Design review of a minibinder against a Nitrospira phosphotransferase

The site on this phosphotransferase from Nitrospira posed a problem of mixed chemistry. It offered valine, leucine and methionine side chains for a binder to cover, but a glutamate and a histidine lay among them, and burying polar groups is costly unless they find partners.

Target sequence: MLNKDELGELLPHAGAMRLLDCVERWDHEAIRCRTRSHRDPANPLRHGERLDAVVGLEYAAQAVGVHMGLLAGRPLAGKSIGVVGGLRDVIFEADRLDDCLEDLTIDAARLFGDDRSSLYRFALSSGGRKVLSGRLSIFLESEPAWRTRAR

Starting sequence of the 91-residue minibinder: NLLEEAKGLKVLYAAYSPVDENPEAPGARAMLVVILQKKNGDIILERIEVLYKEAEHVAKVLMSDDEEDEEEKIQIMKELLEYFNEVKARN

Predicted structure:
């Protein structure tokens, strides 16, 4: 089990963008994370009072990133974060996260891949209620900082 | 026709956070998180390092409803698609 401070060493985000509270358990095949940040008014992905269910995709990406860091035996926060290569079979069972009263549970299981590139299935739930599921491909990237402005 | 694809995108969310210990230092980075939706409903999650000093402006433009920001918003989305396609092609 990892608490929020230990988890924070594995993620590049700071402050409220660290969406996960703890790792309840993990092994080389899977990880389970838990959080209450979906009910936090300071969540940076809120629009007004609403945290749309689509934000659950970032929760899944963070959980997968944590799992890959644990498998690699090193924190990802010091180099780069996983880049999402694709999303498949995404099913939403809820339209918003902020009204889920119970803790949000994020389960992710590695289907195949290695320590640099992997495909995961994931599922988010709250109080036993399904919220979001799908498959997410991710790989580690060490590209230079991207610029978006051309003048 | 990447420009036409960019014009069809909807920005659902954009946010950023510092990556480096001192975000005010030269060359400091931020992680930009952008969630886009295509006309067909498909969702793209982009998680991209940018210069921290540019991150606030980029996120603000992506979330803007102002008509005067529309051209810059489309250009940013086009660049995000280029990056996404480049990353997919090499993996």
């Amino acid at each position: 089990m990892l608490n929020k401070d230990e988890l924070g060493e594995l993620l590049p985000h700071a402050g409220a963008m660290r969406l996960l509270d703890c790792v309840e358990r993990w092994d080389h095949e899977a990880i389970r994370c838990r959080t209450r940040s979906h009910r936090d008014p300071a969540n940076p992905l809120r629009h007004g009072e609403r945290l749309d269910a689509v934000v659950g995709l970032e929760y899944a990406a963070q959980a997968v990133g944590v799992h890959m860091g644990l498998l690699a035996g090193r924190p990802l926060a010091g180099k780069s974060i996983g880049v999402v290569g694709g999303l498949r079979d995404v099913i939403f069972e809820a339209d918003r996260l902020d009204d889920c009263l119970e803790d949000l549970t994020i389960d992710a299981a590695r289907l195949f891949g290695d320590d640099r590139s992997s495909l995961y299935r994931f599922a988010l739930s709250s109080g036993g209620r399904k919220v979001l599921s799908g498959r997410l491909s991710i790989f580690l990237e060490s590209e230079p900082a991207w610029r978006t402005r051309a003048r | 026709n990447l420009l036409e694809e960019a014009k069809g995108l909807k920005v659902l969310y954009a946010a950023y956070s510092p990556v480096d210990e001192n975000p005010e230092a030269p060359g400091a980075r931020a992680m930009l998180v952008v969630i886009l939706q295509k006309k067909n409903g498909d969702i793209i999650l982009e998680r991209i390092e940018v210069l921290y000093k540019e991150a606030e402006h980029v996120a603000k433009v992506l979330m803007s409803d102002d008509e005067e920001d529309e051209e810059e918003k489309i250009q940013i989305m086009k660049e995000l698609l280029e990056y996404f396609n480049e990353v997919k092609a090499r993996n």

All structures and binding outcomes here were predicted by computer, and none was measured. Each variant was built on the current lead, the best design up to that point, and compared with it.

L45H+I76F, placed in the starting design, appeared strongly unfavorable to predicted binding. Binder L45, on strand 3, had rested against target L57 and V84. Histidine kept V84 and hydrogen-bonded to target E58, but left L57. Binder position 76, on helix 3, lost its faint touch on target W146. A polar ring may have been a poor replacement for leucine on this largely nonpolar patch, though the two changes were not separated.

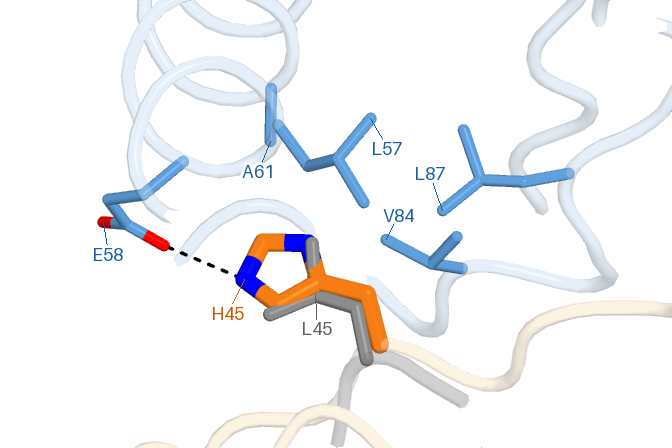
L45H is shown near target L57, E58, A61, V84 and L87, with the old side chain gray, the new one orange and target residues blue. Each close-up shows one of several predicted models, with close polar atoms joined by dashes; a bond that most other predictions lack is treated as absent in the text.

For L45G+R47E, the predicted outcome was a loss of affinity. Glycine only grazed target V83, V84 and L87. Further along strand 3, binder R47 had formed a salt bridge with target E58. Its replacement hydrogen-bonded to target H13 but put a negative charge beside E58. Lost packing and charge repulsion were both plausible causes.

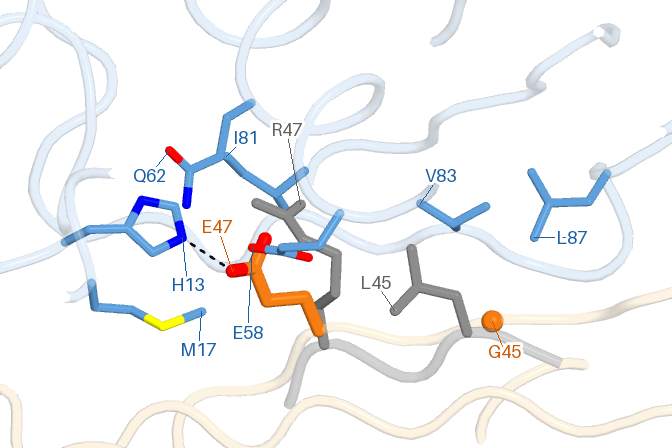
L45G+R47E is shown with target H13, M17, E58, Q62, I81, V83 and L87.

The computed affinity of M31H+H57R roughly equalled that of the starting design, which remained the current lead. On binder strand 2, histidine at 31 kept the methionine's contacts with target H13 and I81, adding a hydrogen bond to H13 and contact with M17. Packing lost by binder V33 and I43 may have offset those gains. Binder position 57, on helix 2, had no lasting contact in either form.

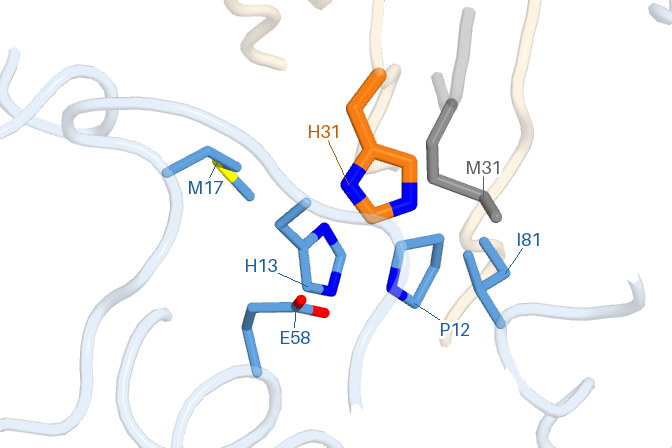
M31H is shown beside target P12, H13, M17, E58 and I81.

For this binder, V19F+V33K was predicted to hinder binding. Binder loop position 19 only brushed target P12, before and after. On strand 2, lysine at 33 kept the valine's contacts with target M17 and E58 and formed a salt bridge with E58, while binder Y13 lost its packing against target H47 and V54. The salt bridge may not have repaid the cost of taking a lysine out of water, although V33K was never tried alone.

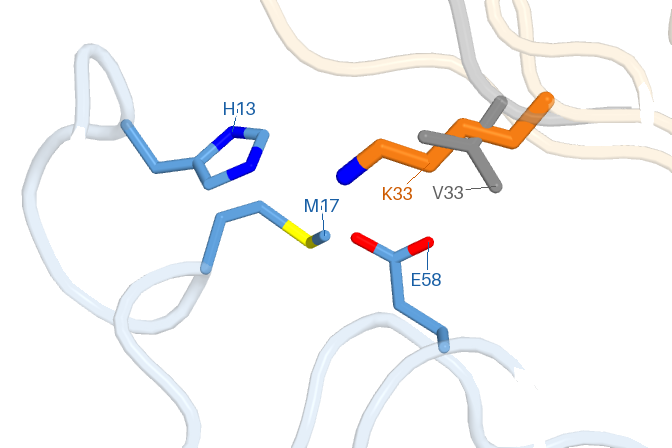
V33K is shown with target H13, M17 and E58.

Y16H+M31N appeared favorable to modelled binding, and this variant became the current lead. On binder strand 1, H16 lightly touched target P44, where tyrosine had made no stable contact. Binder N31 gave up the methionine's packing and merely skimmed target H13 and M17. These local contacts explained little. Elsewhere, some packing was lost, but binder D42 reached target R88, and binder I43 gained contact with target V90 and a backbone hydrogen bond to L87. Better seating of strand 3 may have been responsible, and neither change could take the credit alone.

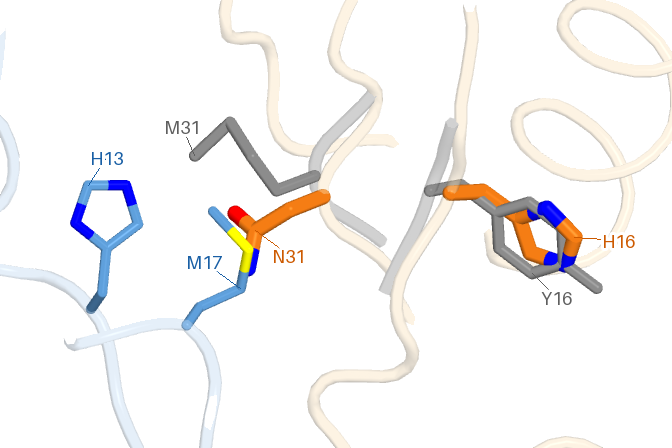
Y16H+M31N is shown with target H13 and M17, the old binder laid onto the new pose.

With Y13H+L45Y, the prediction was essentially no change in affinity, and the pair was not kept. On binder strand 1, histidine at 13 retained the tyrosine's hydrogen bond to the backbone of target L45, but its packing shrank to target V55. The new binder Y45 spread across target L57, E58, A61 and V84 and hydrogen-bonded to E58. Meanwhile, the backbone bond between binder I43 and target L87 disappeared, perhaps because the larger side chain disturbed strand 3.

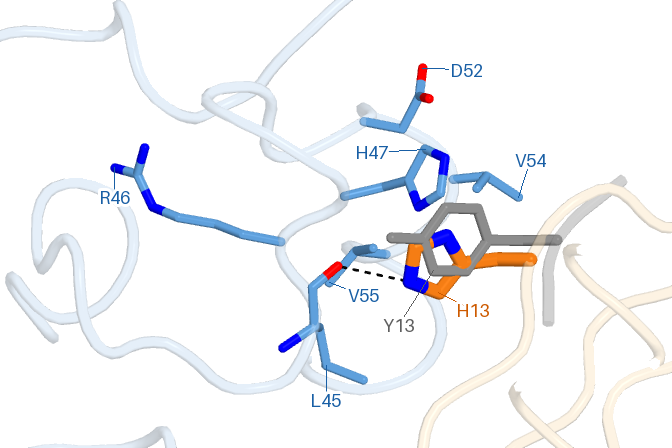
Y13H is shown among target L45, R46, H47, D52, V54 and V55.

The predicted affinity conferred by S17N+D42N trailed far behind that of the current lead. Binder S17, on strand 1, had nestled against target M17 and P44, whereas asparagine only grazed P12 and H13. On strand 3, binder position 42 lost its negative charge and its contact with target R88. The whole binder took a different pose, so neither change could be singled out.

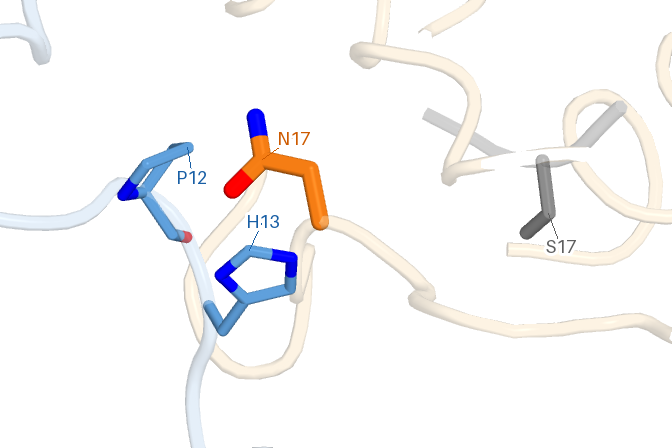
S17N is shown with target P12 and H13, the old binder laid onto the new pose.

On its own, Y13H was predicted to help binding, and it was carried forward. Histidine again bonded to the backbone of target L45. It kept target V54 and V55, met H47, and no longer packed against L45 or D52, while binder A15 gained contact with target L45. The smaller ring may have fitted better here. By implication, L45Y had cancelled this benefit earlier despite its extra contacts.

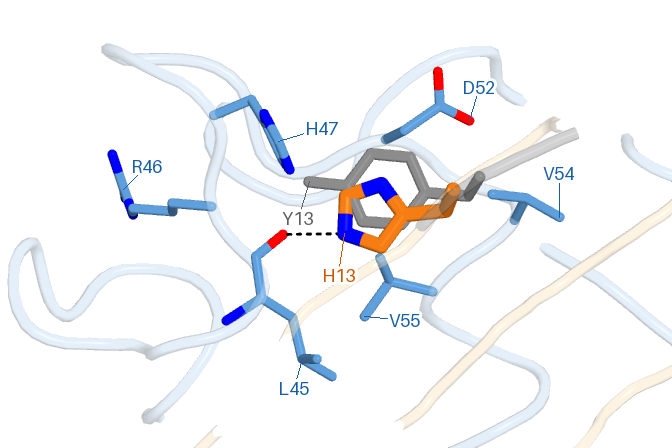
Y13H is shown with target L45, R46, H47, D52, V54 and V55.

S17L+Y83M seemed inconsequential for computed binding and was set aside. Binder L17 kept the serine's contacts with target M17 and P44 and added L45, so this position apparently had room for a larger nonpolar side chain. On binder helix 3, methionine at 83 lay against target P144 and W146 just as tyrosine had.

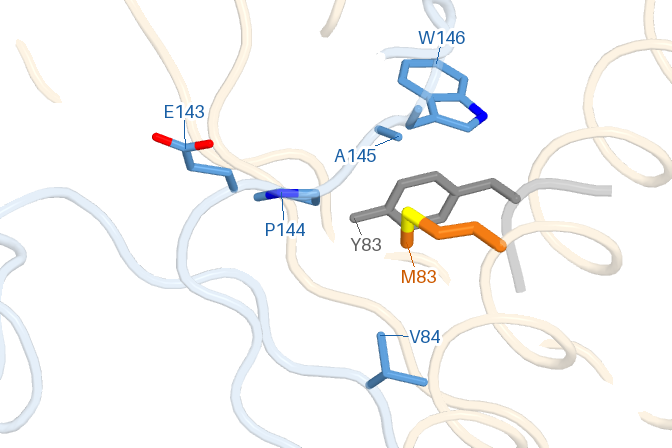
Y83M is shown with target V84, E143, P144, A145 and W146.

For E46F+F84Y, the predicted outcome was a gain of affinity, and both changes entered the current lead. Binder E46, on strand 3, had made no lasting contact, while phenylalanine settled against target V84. On helix 3, binder position 84 traded target G85 for V84 and G86, and binder V87 picked up target F139 and E141. Covering the nonpolar V84 with aromatic rings was a likely source of the gain.

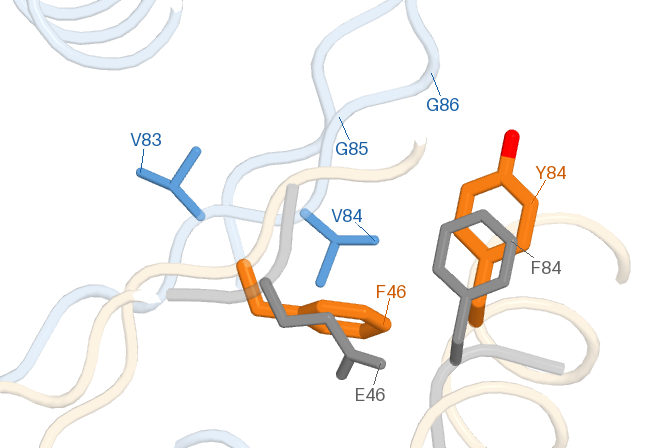
E46F+F84Y is shown with target V83, V84, G85 and G86.

The modelled affinity of E49D+R90A about matched that of the current lead, which stayed in place. On binder strand 3, the shorter aspartate lost the glutamate's hydrogen bond to target S80. On helix 3, alanine removed a salt bridge with target E141. Both links seemed dispensable, perhaps because water could replace them.

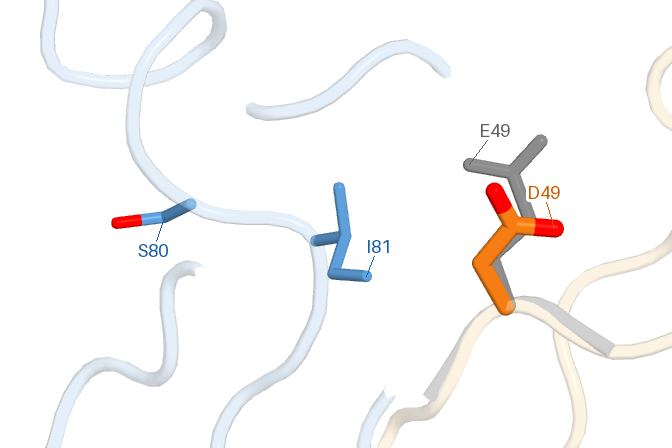
E49D is shown beside target S80 and I81.

L12M+Y83R was predicted to be binding-neutral and was not kept. On binder strand 1, methionine retained the leucine's contact with target V54 and also reached F92. Binder R83 exchanged the tyrosine's packing against target V84 and W146 for a salt bridge with E141. Gains and losses may have balanced.

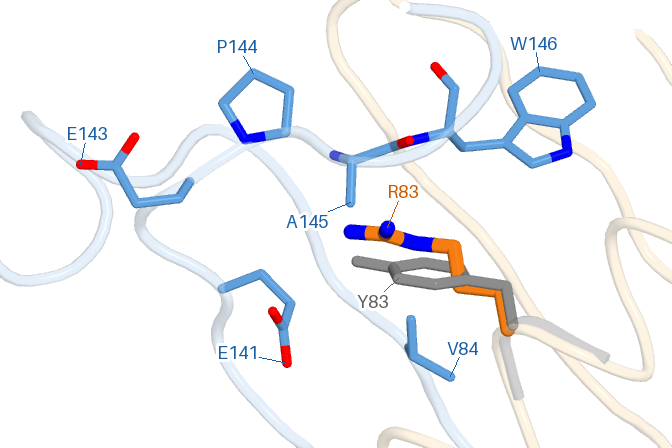
Y83R is shown with target V84, E141, E143, P144, A145 and W146.

H57E+Y84F appeared to make little difference to predicted binding, and the current lead stood. Binder position 57 again had no stable contact, and phenylalanine at 84 met target V84 and G86 as tyrosine had. The hydroxyl therefore looked unnecessary, which pointed to E46F as the likelier cause of the earlier gain.

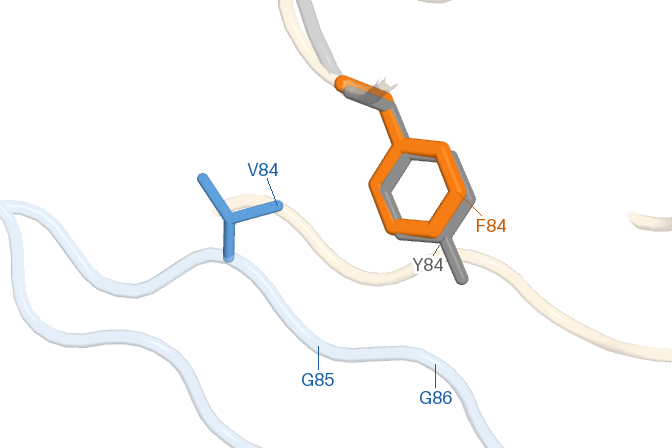
Y84F is shown with target V84, G85 and G86.

For H13R+L80K, the computed outcome was no real change in affinity, and neither was retained. Binder R13 kept the hydrogen bond to the backbone of target L45 and added one to that of R46, but left V54 and V55. On helix 3, binder K80 lost the leucine's contact with target W146. New polar links, including one from binder Y83 to target E141, may have compensated.

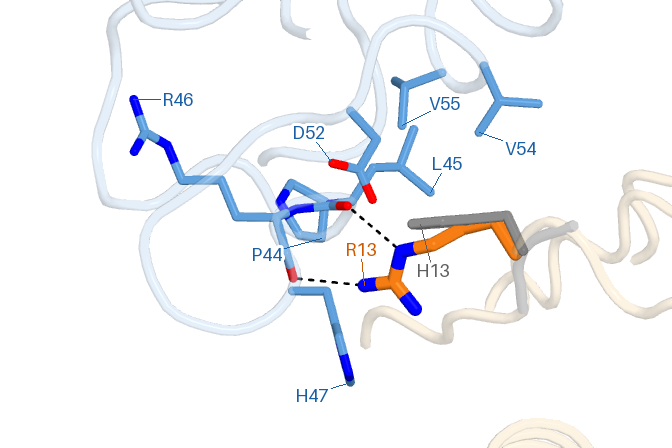
H13R is shown among target P44, L45, R46, H47, D52, V54 and V55.

The expected affinity of R47N was about equal to that of the current lead, so arginine stayed. Asparagine replaced the salt bridge to target E58 with hydrogen bonds to E58 and H13, and preserved the backbone bond to target V83. Taken with R47E, this suggested that a neutral hydrogen-bond donor could serve here, while an acid might not.

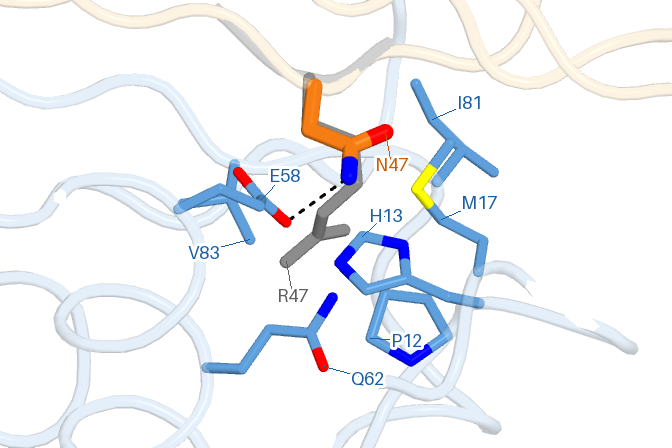
R47N is shown with target P12, H13, M17, E58, Q62, I81 and V83.

The best design overall carried Y13H+Y16H+M31N+E46F+F84Y. Its predicted binding was far better than that of the starting design, and its interface was modelled with confidence.

Final sequence: NLLEEAKGLKVLHAAHSPVDENPEAPGARANLVVILQKKNGDIILFRIEVLYKEAEHVAKVLMSDDEEDEEEKIQIMKELLEYYNEVKARN

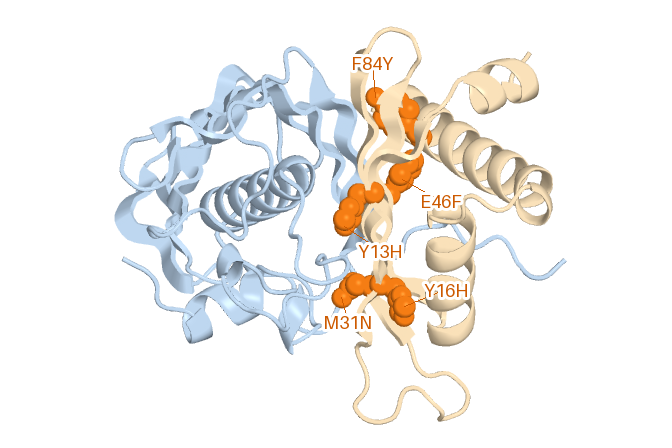
The final complex is shown with the target pale blue, the binder pale orange and the side chains that differ from the start as orange spheres.

The predictions favored a binder whose strand 3 paired with the target's backbone, with binder I43, L45 and R47 bonding to target L87, G85 and V83. Along that strand they favored leucine at 45, an aromatic ring at 46 over target V84, and arginine or asparagine at 47 to partner target E58. Histidine was preferred to tyrosine at binder position 13, and H16 and N31 were favored as a pair. On binder helix 3, either tyrosine or phenylalanine served at 84, while 80, 83 and 90 tolerated replacement. The changes to avoid, each seen only in a pair, were chiefly histidine or glycine at binder position 45, an acid at 47, lysine at 33, and asparagines at 17 and 42. Extra side-chain salt bridges were no reliable route to better predicted binding.